# Designing a Minibinder Against the Translation Inhibitor RaiA

The target is ribosome-associated translation inhibitor RaiA, from a member of the Spirochaetota.

Target sequence: MNVDVRSVHFDLGAPTREYLDKKLERLNFAKDTIVTVDFAFTKEKDFICESTIHFRWGNQAHIQERDFELAAGIDKLIDKMEMKVRKEKEKVQDRNK

Starting binder sequence: GEPLLDREEAMFLVRELRERISAEPDPKAVFRRRFGEFRSRFERIPGLNPEQIDEIFRRYDRRIDRADDERSRVVIDEFFNEIEDAVRR

Computed backbone of the complex, before any changes:
Amino acid sequence: MNVDVRSVHFDLGAPTREYLDKKLERLNFAKDTIVTVDFAFTKEKDFICESTIHFRWGNQAHIQERDFELAAGIDKLIDKMEMKVRKEKEKVQDRNK
Amino acid sequence: GEPLLDREEAMFLVRELRERISAEPDPKAVFRRRFGEFRSRFERIPGLNPEQIDEIFRRYDRRIDRADDERSRVVIDEFFNEIEDAVRR
């Protein structure tokens, strides 16, 4: 799957990008159904951590989390992404019965 | 007294420390062990006052204590982002 990452109002450093890439491995169970994942991280008073997941059948999932700590925001974002991907895979499998 | 760092010298110092800490096998351990030394050095950076420095160090002391090894690299990176931002202002 293709991964795009952008940041606004701060520099996303190499340590943080490596952290994100490692956490994304939790989605490897669905790598054959995900085409792209787009991340956007914005610094205001807190961090706004957003992702859009593009599935091969054409639909999308949008997830947003906020936290004053970037690592915690990434963790929460990945947790919700994993839940969303599992639910989407279950729907597709059920429809194919 | 001692000469004050100009803004570019201060930024170079901060970035050098950031790179050296990033290169450590255990950056969390080095950060925690050298906490007081970092605080003393950063108090001399133009654009920061002692209260501002103290607040940043208190927040990141708590954050690094709570961070596991994986998170600690992100926490330290954001610490240096805050210090660099303060030097720019």
């Amino acid at each position: 799957m293709n991964v795009d990452v952008r940041s606004v109002h701060f520099d996303l450093g190499a340590p943080t990008r490596e952290y994100l890439d490692k956490k994304l491995e939790r989605l490897n169970f669905a790598k054959d159904t995900i085409v792209t994942v787009d991340f956007a991280f914005t610094k205001e008073k807190d961090f706004i951590c957003e992702s859009t997941i593009h599935f091969r059948w054409g639909n999308q999932a949008h997830i947003q989390e906020r936290d004053f700590e970037l690592a915690a925001g990434i963790d929460k974002l990945i947790d919700k992404m994993e839940m969303k991907v599992r639910k989407e895979k279950e729907k597709v499998q059920d429809r194919n019965k | 007294g001692e000469p004050l760092l100009d803004r570019e010298e201060a930024m170079f110092l901060v970035r050098e420390l950031r790179e050296r800490i990033s290169a450590e096998p255990d950056p969390k351990a080095v950060f925690r062990r050298r906490f007081g030394e970092f605080r003393s050095r950063f108090e001399r950076i133009p654009g920061l006052n002692p209260e501002q420095i103290d607040e940043i160090f208190r927040r990141y002391d708590r954050r690094i204590d709570r961070a596991d090894d994986e998170r600690s690299r992100v926490v330290i990176d954001e610490f240096f982002n805050e210090i660099e931002d303060a030097v720019r202002r």

Every structure and every verdict on binding below was computed by structure prediction; none was measured.

## Helix 4 Beside the Phe10–Asp11 Loop

Once V87L was made, near the end of the binder's helix 4, the interaction with the target was predicted to be preserved, about as in the starting design. Val87 had no steady contact with the target, and neither did Leu87. Exchanging one aliphatic side chain for a slightly larger one probably mattered little where the target was out of reach. The starting design remained the current lead.

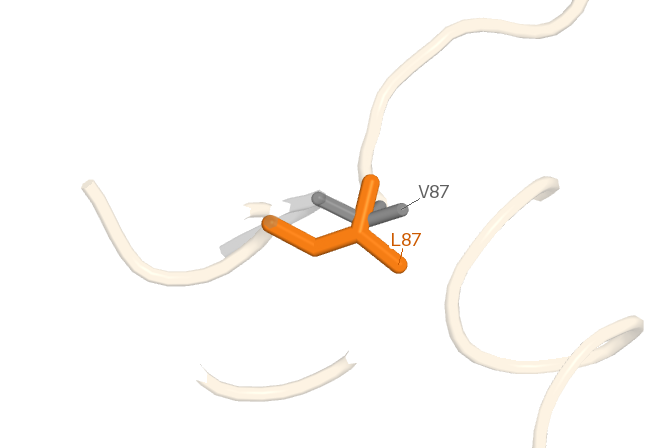
Close-up of V87L, old side chain gray and new one orange; the target's residues, blue in these views, are too far away to be drawn. The close-ups each come from a single predicted structure, whose polar contacts are dashed; the discussion ignores those that don't recur across predictions.

Let's talk about N81D, also on helix 4. It was predicted to hurt binding to the target, and by a large margin. In the current lead, Asn81 lightly touched the target's Phe10 and Asp11. With Asp81, the model no longer settled on a trustworthy placement of the binder, so there are no new contacts to read. A likely reason is charge: the mutation set an acid beside the target's own acid, Asp11, and like charges repel. The starting design stayed in the lead.

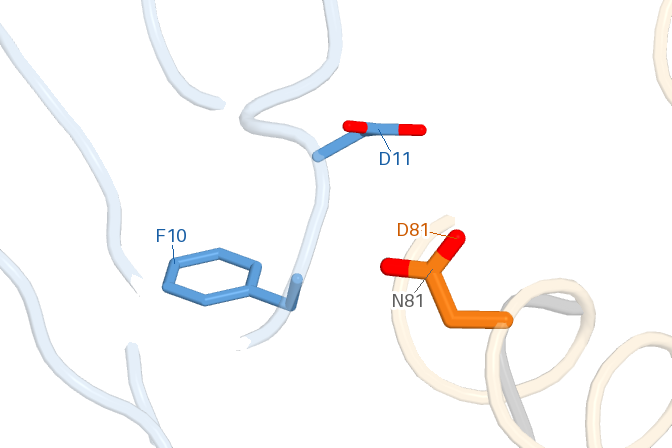
Close-up of N81D, with the target's Phe10 and Asp11 drawn.

Bearing the N81S substitution at that same position, the binder was predicted to bind the target more strongly. Ser81 itself still made only a light contact with Phe10 and Asp11. The clearer changes were on the binder's helix 1: Arg15 formed a salt bridge with Asp11, Arg18 hydrogen-bonded to the backbone of Asp11, and Ser22 came to rest against Pro15. Serine is small, polar and uncharged, which may have let helix 1 settle closer to the loop. This mutant became the current lead.

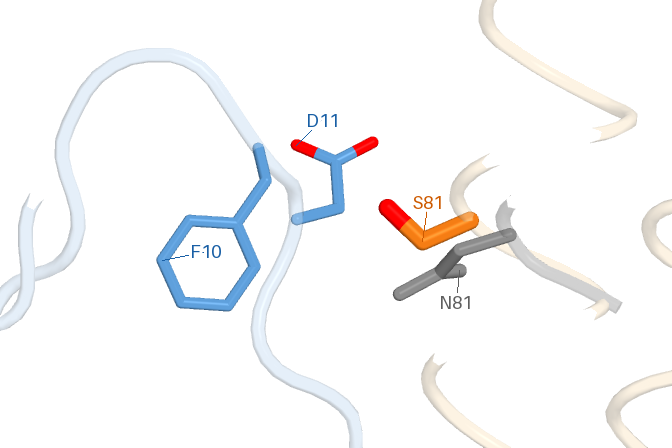
Close-up of N81S, with the target's Phe10 and Asp11 drawn.

## The Central Face of Helix 4

What E70N + V74F + E82H produced, where the target was concerned, was much weaker predicted binding. All three positions lie on helix 4. In the current lead, Glu70 lay against the target's Tyr19 and formed a salt bridge with Lys22; Val74 nestled among Thr16, Tyr19, Leu70 and Ala71; and Glu82 grazed Lys43. The mutant had no reliably modelled pose, so its contacts cannot be compared. Asparagine cannot supply the negative charge that glutamate offered Lys22, and phenylalanine is much bulkier than valine. Either change could have done harm, but the trial cannot divide the blame among the three mutations. The N81S design remained the current lead.

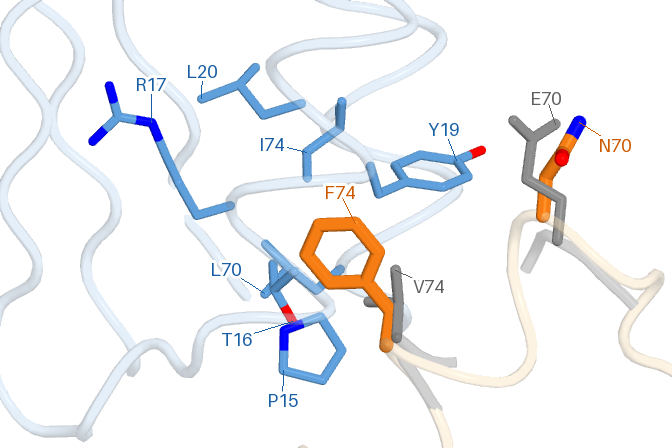
Close-up of V74F and E70N, the variant laid onto the earlier design's pose, with the target's Pro15, Thr16, Arg17, Tyr19, Leu20, Leu70 and Ile74 drawn.

Variant R18H + D77T + E78W was annotated as affinity-lowering, with a large predicted loss. Arg18, on helix 1, had hydrogen-bonded to the backbone of Asp11. On helix 4, Asp77 had hydrogen-bonded to Thr16 and to the backbone of Gly13 while resting on Gly13 and Pro15. Its neighbor Glu78 had packed against Phe47 and Leu70 and hydrogen-bonded to the backbone of Leu70. Here too, no dependable pose emerged. Tryptophan's bulk at position 78 may have been hard to fit, but with three mutations made together that remains a suspicion. The current lead was unchanged.

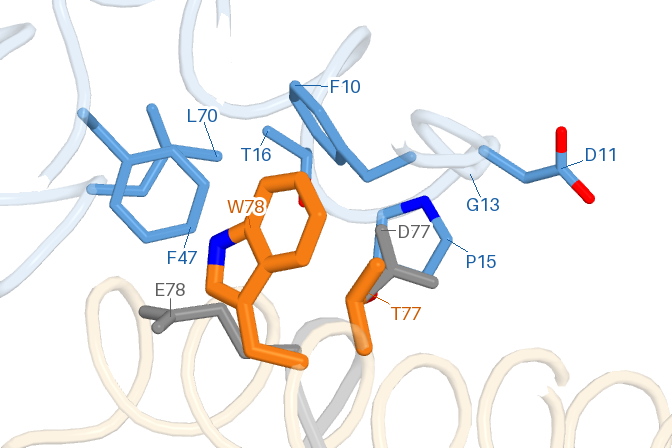
Close-up of E78W and D77T, the variant laid onto the earlier design's pose, with the target's Phe10, Asp11, Gly13, Pro15, Thr16, Phe47 and Leu70 drawn.

Once E24D + E78M + R89E was made, the interaction with the target was predicted to be strengthened. Positions 24 and 89 sit in binder loops and had no steady contact with the target before or after. On helix 4, Met78 gave up Glu78's hydrogen bond to the backbone of Leu70, kept the packing on Phe47 and Leu70, and added Phe10. The salt bridge from Arg15 to Asp11 was lost. Methionine's greasy side chain plausibly suits this hydrophobic patch better than a charged glutamate, though the loop mutations were never tested apart from it. The triple mutant became the current lead.

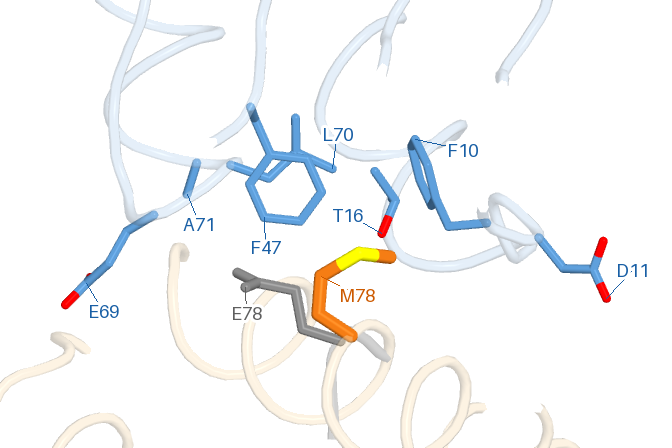
Close-up of E78M, with the target's Phe10, Asp11, Thr16, Phe47, Glu69, Leu70 and Ala71 drawn.

## Helix 3 and the Hydrophobic Core

Let's talk about R63N, on helix 3. It was predicted to hurt binding to the target. Arg63 had packed against Glu69 in a target loop, while Asn63 only brushed it. Val75 on the binder moved onto Glu69, but several contacts elsewhere disappeared: Arg18's hydrogen bond to the backbone of Asp11, Ser22's packing on Pro15, and Asp77's hydrogen bond to the backbone of Gly13. Arginine is long and positively charged, a natural partner for a glutamate; asparagine is shorter and neutral, which probably explains part of the loss. The current lead stayed in place.

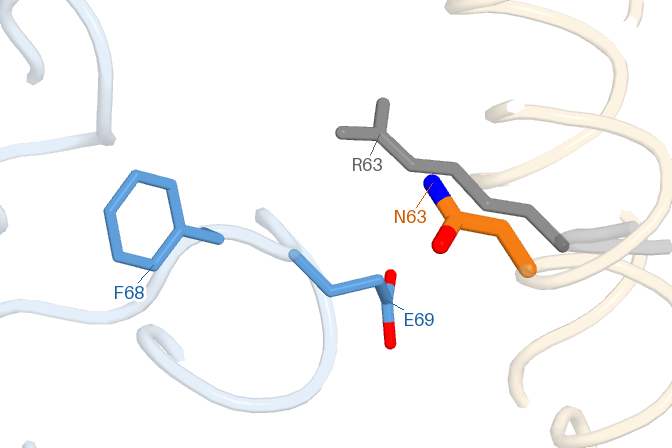
Close-up of R63N, with the target's Phe68 and Glu69 drawn.

Bearing the V74A substitution on helix 4, the binder was predicted to bind the target far less strongly. Val74 had packed against Thr16, Tyr19, Leu70 and Ala71; Ala74 still reached Thr16 and Tyr19 but lost Leu70 and Ala71. New polar contacts did appear, with Arg63 hydrogen-bonding to the backbone of Phe68, Arg71 pairing with Glu69, and Glu82 pairing with Lys43. Meanwhile Arg18, Ser22 and Asp77 each lost a contact. The simplest inference is that alanine is too small to fill the space valine had occupied. The mutation was not carried forward.

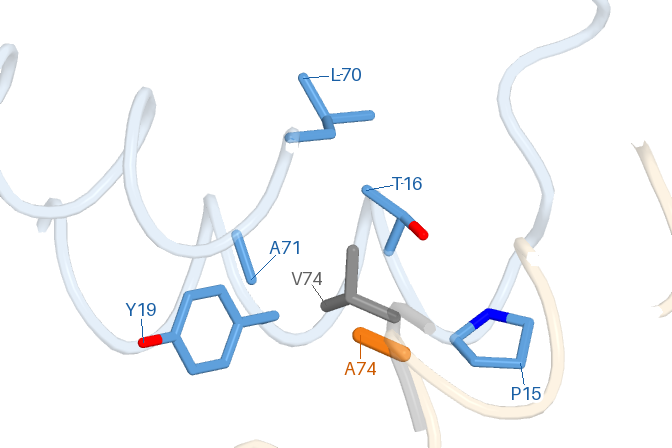
Close-up of V74A, with the target's Pro15, Thr16, Tyr19, Leu70 and Ala71 drawn.

## Helix 4 and the Charge of Asp11

What E84L produced, where the target was concerned, was tighter predicted binding. Glu84, on helix 4, had sat close to the target's Asp11, acid facing acid. Leu84 made only a slight contact with the same residue. Since the new side chain gained so little contact of its own, the benefit probably came from removing an unfavorable negative charge. This mutant became the current lead.

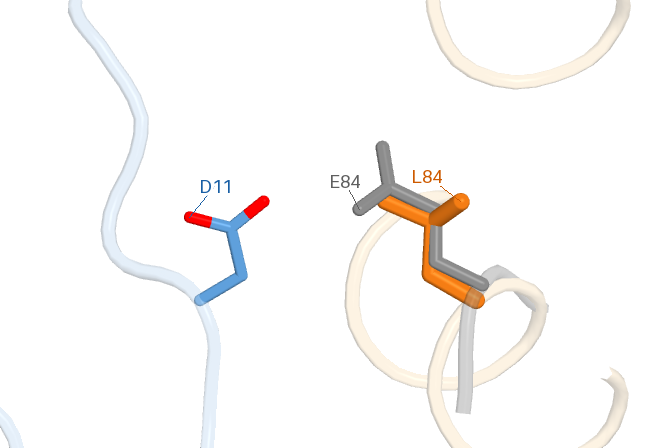
Close-up of E84L, with the target's Asp11 drawn.

Variant L84M + D85E was annotated as affinity-preserving, with predicted binding about level with the current lead. Met84 packed more firmly on Asp11 than Leu84 had. At the next position, Asp85 had lightly touched the target's His9 and Phe10, and Glu85 made no steady contact. Leucine and methionine are both uncharged and hydrophobic, which may be why the exchange made little difference. Small opposing effects from the two mutations could also have canceled. The E84L design stayed in the lead.

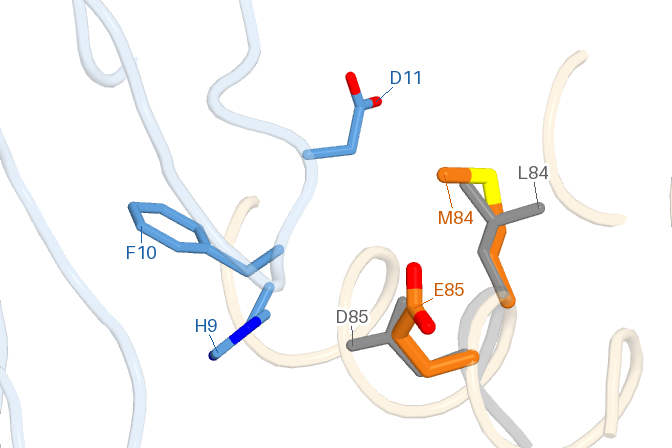
Close-up of D85E and L84M, with the target's His9, Phe10 and Asp11 drawn.

Once S81G was made on helix 4, the interaction with the target was predicted to be severely undermined. By this stage Ser81 hydrogen-bonded to the backbone of Asp11. Gly81 has no side chain with which to do so, and it kept no steady contact with the target. Other contacts went too: Arg18's hydrogen bond to the backbone of Asp11, Val74's packing on Leu70, and Asp77's packing on Gly13. The missing hydroxyl is the likeliest cause, and it suggests that being small is not enough at position 81. The current lead kept its serine.

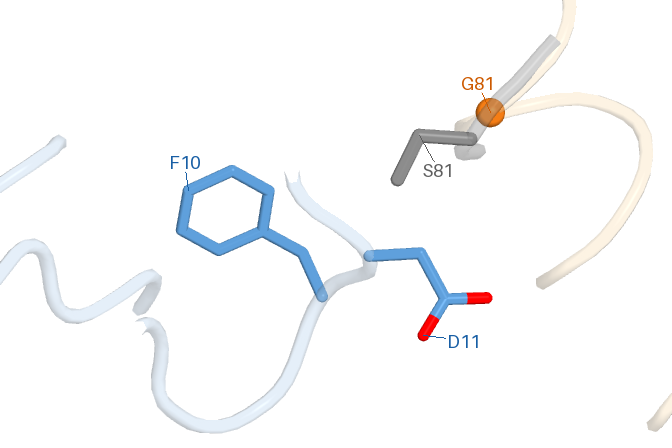
Close-up of S81G, with the target's Phe10 and Asp11 drawn.

Let's talk about R59K + D85T, one mutation on helix 3 and one on helix 4. Together they were predicted to help binding to the target. Position 59 had no steady contact with the target as either arginine or lysine. Asp85's light touch on His9 and Phe10 vanished with Thr85. The contacts therefore do not explain the gain, and the trial does not show which mutation mattered. The double mutant became the current lead.

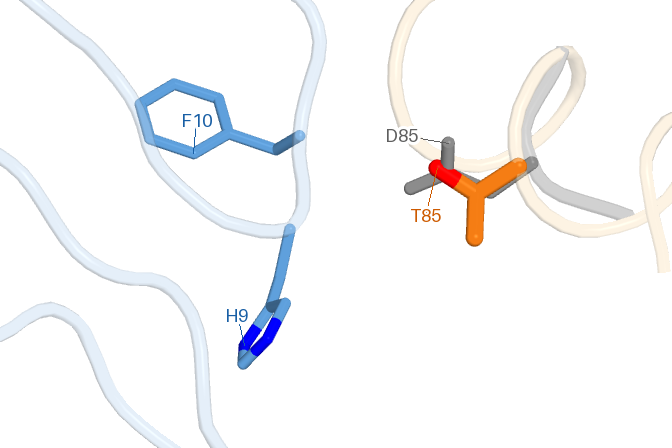
Close-up of D85T, with the target's His9 and Phe10 drawn.

## Helix 1 and the Pro15 Edge

Bearing the S22E + E82R substitutions, on helices 1 and 4, the binder was predicted to bind the target less strongly. Glu22 packed on Pro15 more fully than Ser22 had, and Ser81 now packed on Asp11. Glu82's light contact with Lys43 was lost when arginine took its place. Arginine and lysine are both positively charged, so repulsion there is one possible reason, but the effect of S22E cannot be separated out. The current lead was kept.

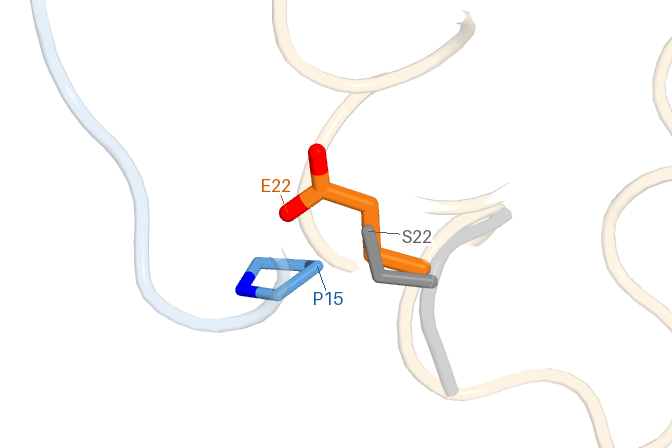
Close-up of S22E, with the target's Pro15 drawn.

What R18E + E70N produced, where the target was concerned, was far weaker predicted binding. Arg18, on helix 1, had hydrogen-bonded to the backbone of Asp11 and formed a salt bridge with its side chain; Glu18 had no steady contact. On helix 4, Glu70 had packed on Tyr19 and paired with Lys22, whereas Asn70 scarcely met Tyr19. A new salt bridge from Arg88 to Asp11 did not make up the difference. Both mutations removed a favorable charge pairing, which probably explains the size of the loss, though not each one's share. Neither was carried forward.

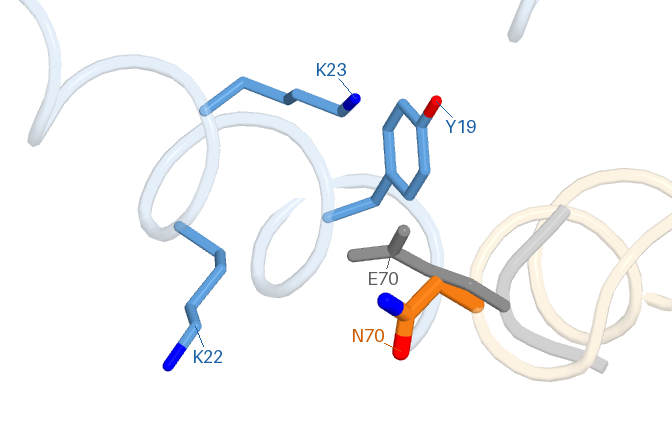
Close-up of E70N, with the target's Tyr19, Lys22 and Lys23 drawn.

Variant R18L + L84F was annotated as affinity-lowering on the model's prediction. Leu18 gave up Arg18's interactions with Asp11 and lightly touched Pro15 instead. Phe84, like Leu84, made only a faint contact with Asp11. Arg88 again formed a salt bridge with that acid. Leucine's lack of charge at position 18 is a reasonable explanation, although L84F may have contributed. The current lead did not change.

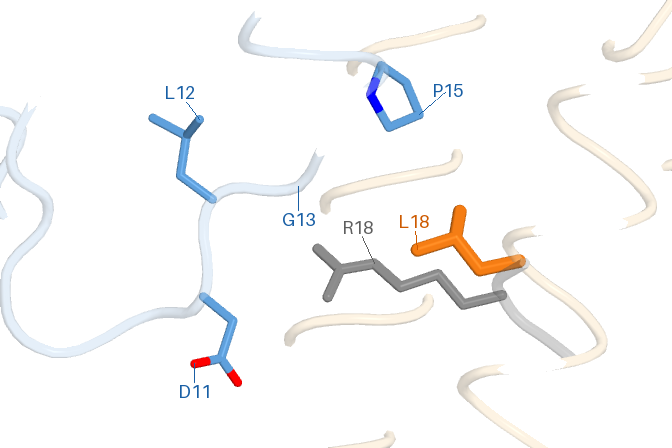
Close-up of R18L, with the target's Asp11, Leu12, Gly13 and Pro15 drawn.

Once S22F + R34A + F79L was made, on helices 1, 2 and 4, the interaction with the target was predicted to be undermined. Phe22 packed on Pro15, but Arg18 lost both its hydrogen bond to the backbone of Asp11 and its salt bridge with that residue. Ser81 packed on Asp11, and Arg88 formed a salt bridge with it. Positions 34 and 79 had no steady target contact before or after. The bulky phenylalanine may have pushed Arg18 out of place, but the three mutations were not tested separately. The mutant was set aside.

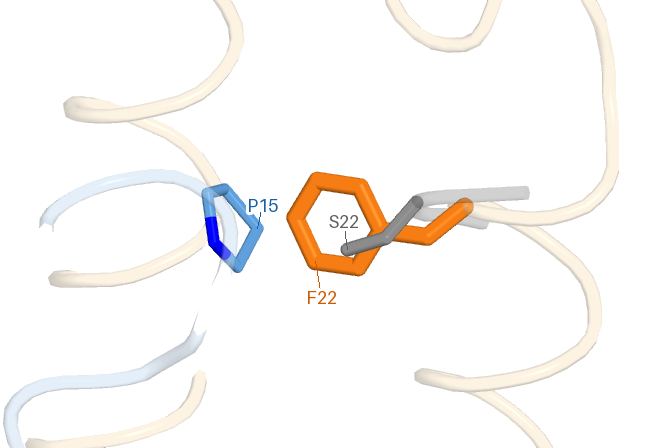
Close-up of S22F, with the target's Pro15 drawn.

## The Assembled Interface

The overall best design was the one completed by R59K + D85T. Relative to the start it carries E24D, R59K, E78M, N81S, E84L, D85T and R89E, and it was predicted to bind far better, through a confidently modelled interface.

Final binder sequence: GEPLLDREEAMFLVRELRERISADPDPKAVFRRRFGEFRSRFERIPGLNPEQIDEIFRKYDRRIDRADDERSRVVIDMFFSEILTAVRE

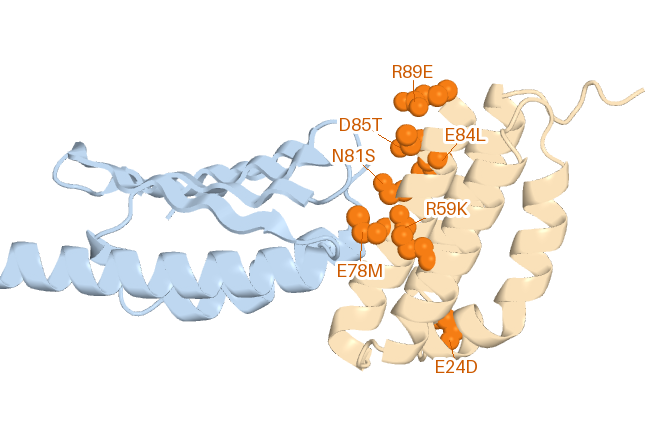
The whole final complex, target pale blue and binder pale orange, with the side chains that differ from the start shown as orange spheres.

## What This Target Wants From a Binder

The predictions favor a helix 4 with a hydrophobic center. Position 74 wants a valine-sized side chain against Thr16, Tyr19, Leu70 and Ala71: alanine alone was costly, and phenylalanine failed in company. Position 78 appears to want a flexible hydrophobic residue such as methionine, facing Phe10, Phe47 and Leu70.

Around that center, charges should complement the target. Arg63 suits Glu69, and Arg66 pairs with the same residue. Arg71 pairs with Asp75, and Glu70 with Lys22. Arg18 suits Asp11; every replacement there accompanied a loss, though always alongside other mutations. Asp77 reaches Gly13 and Thr16 and is best left alone, on the weaker evidence of one combined trial.

Near Asp11, avoid added acids. Position 81 favors a small side chain that can hydrogen-bond, with serine predicted better than asparagine and far better than aspartate or glycine. Position 84 favors an uncharged hydrophobic residue, and leucine sufficed. At position 22, serine is the safer choice, since larger replacements came only with losses, again in combination. Contact alone is a poor guide: some mutants gained packing or salt bridges and were still predicted to bind less well.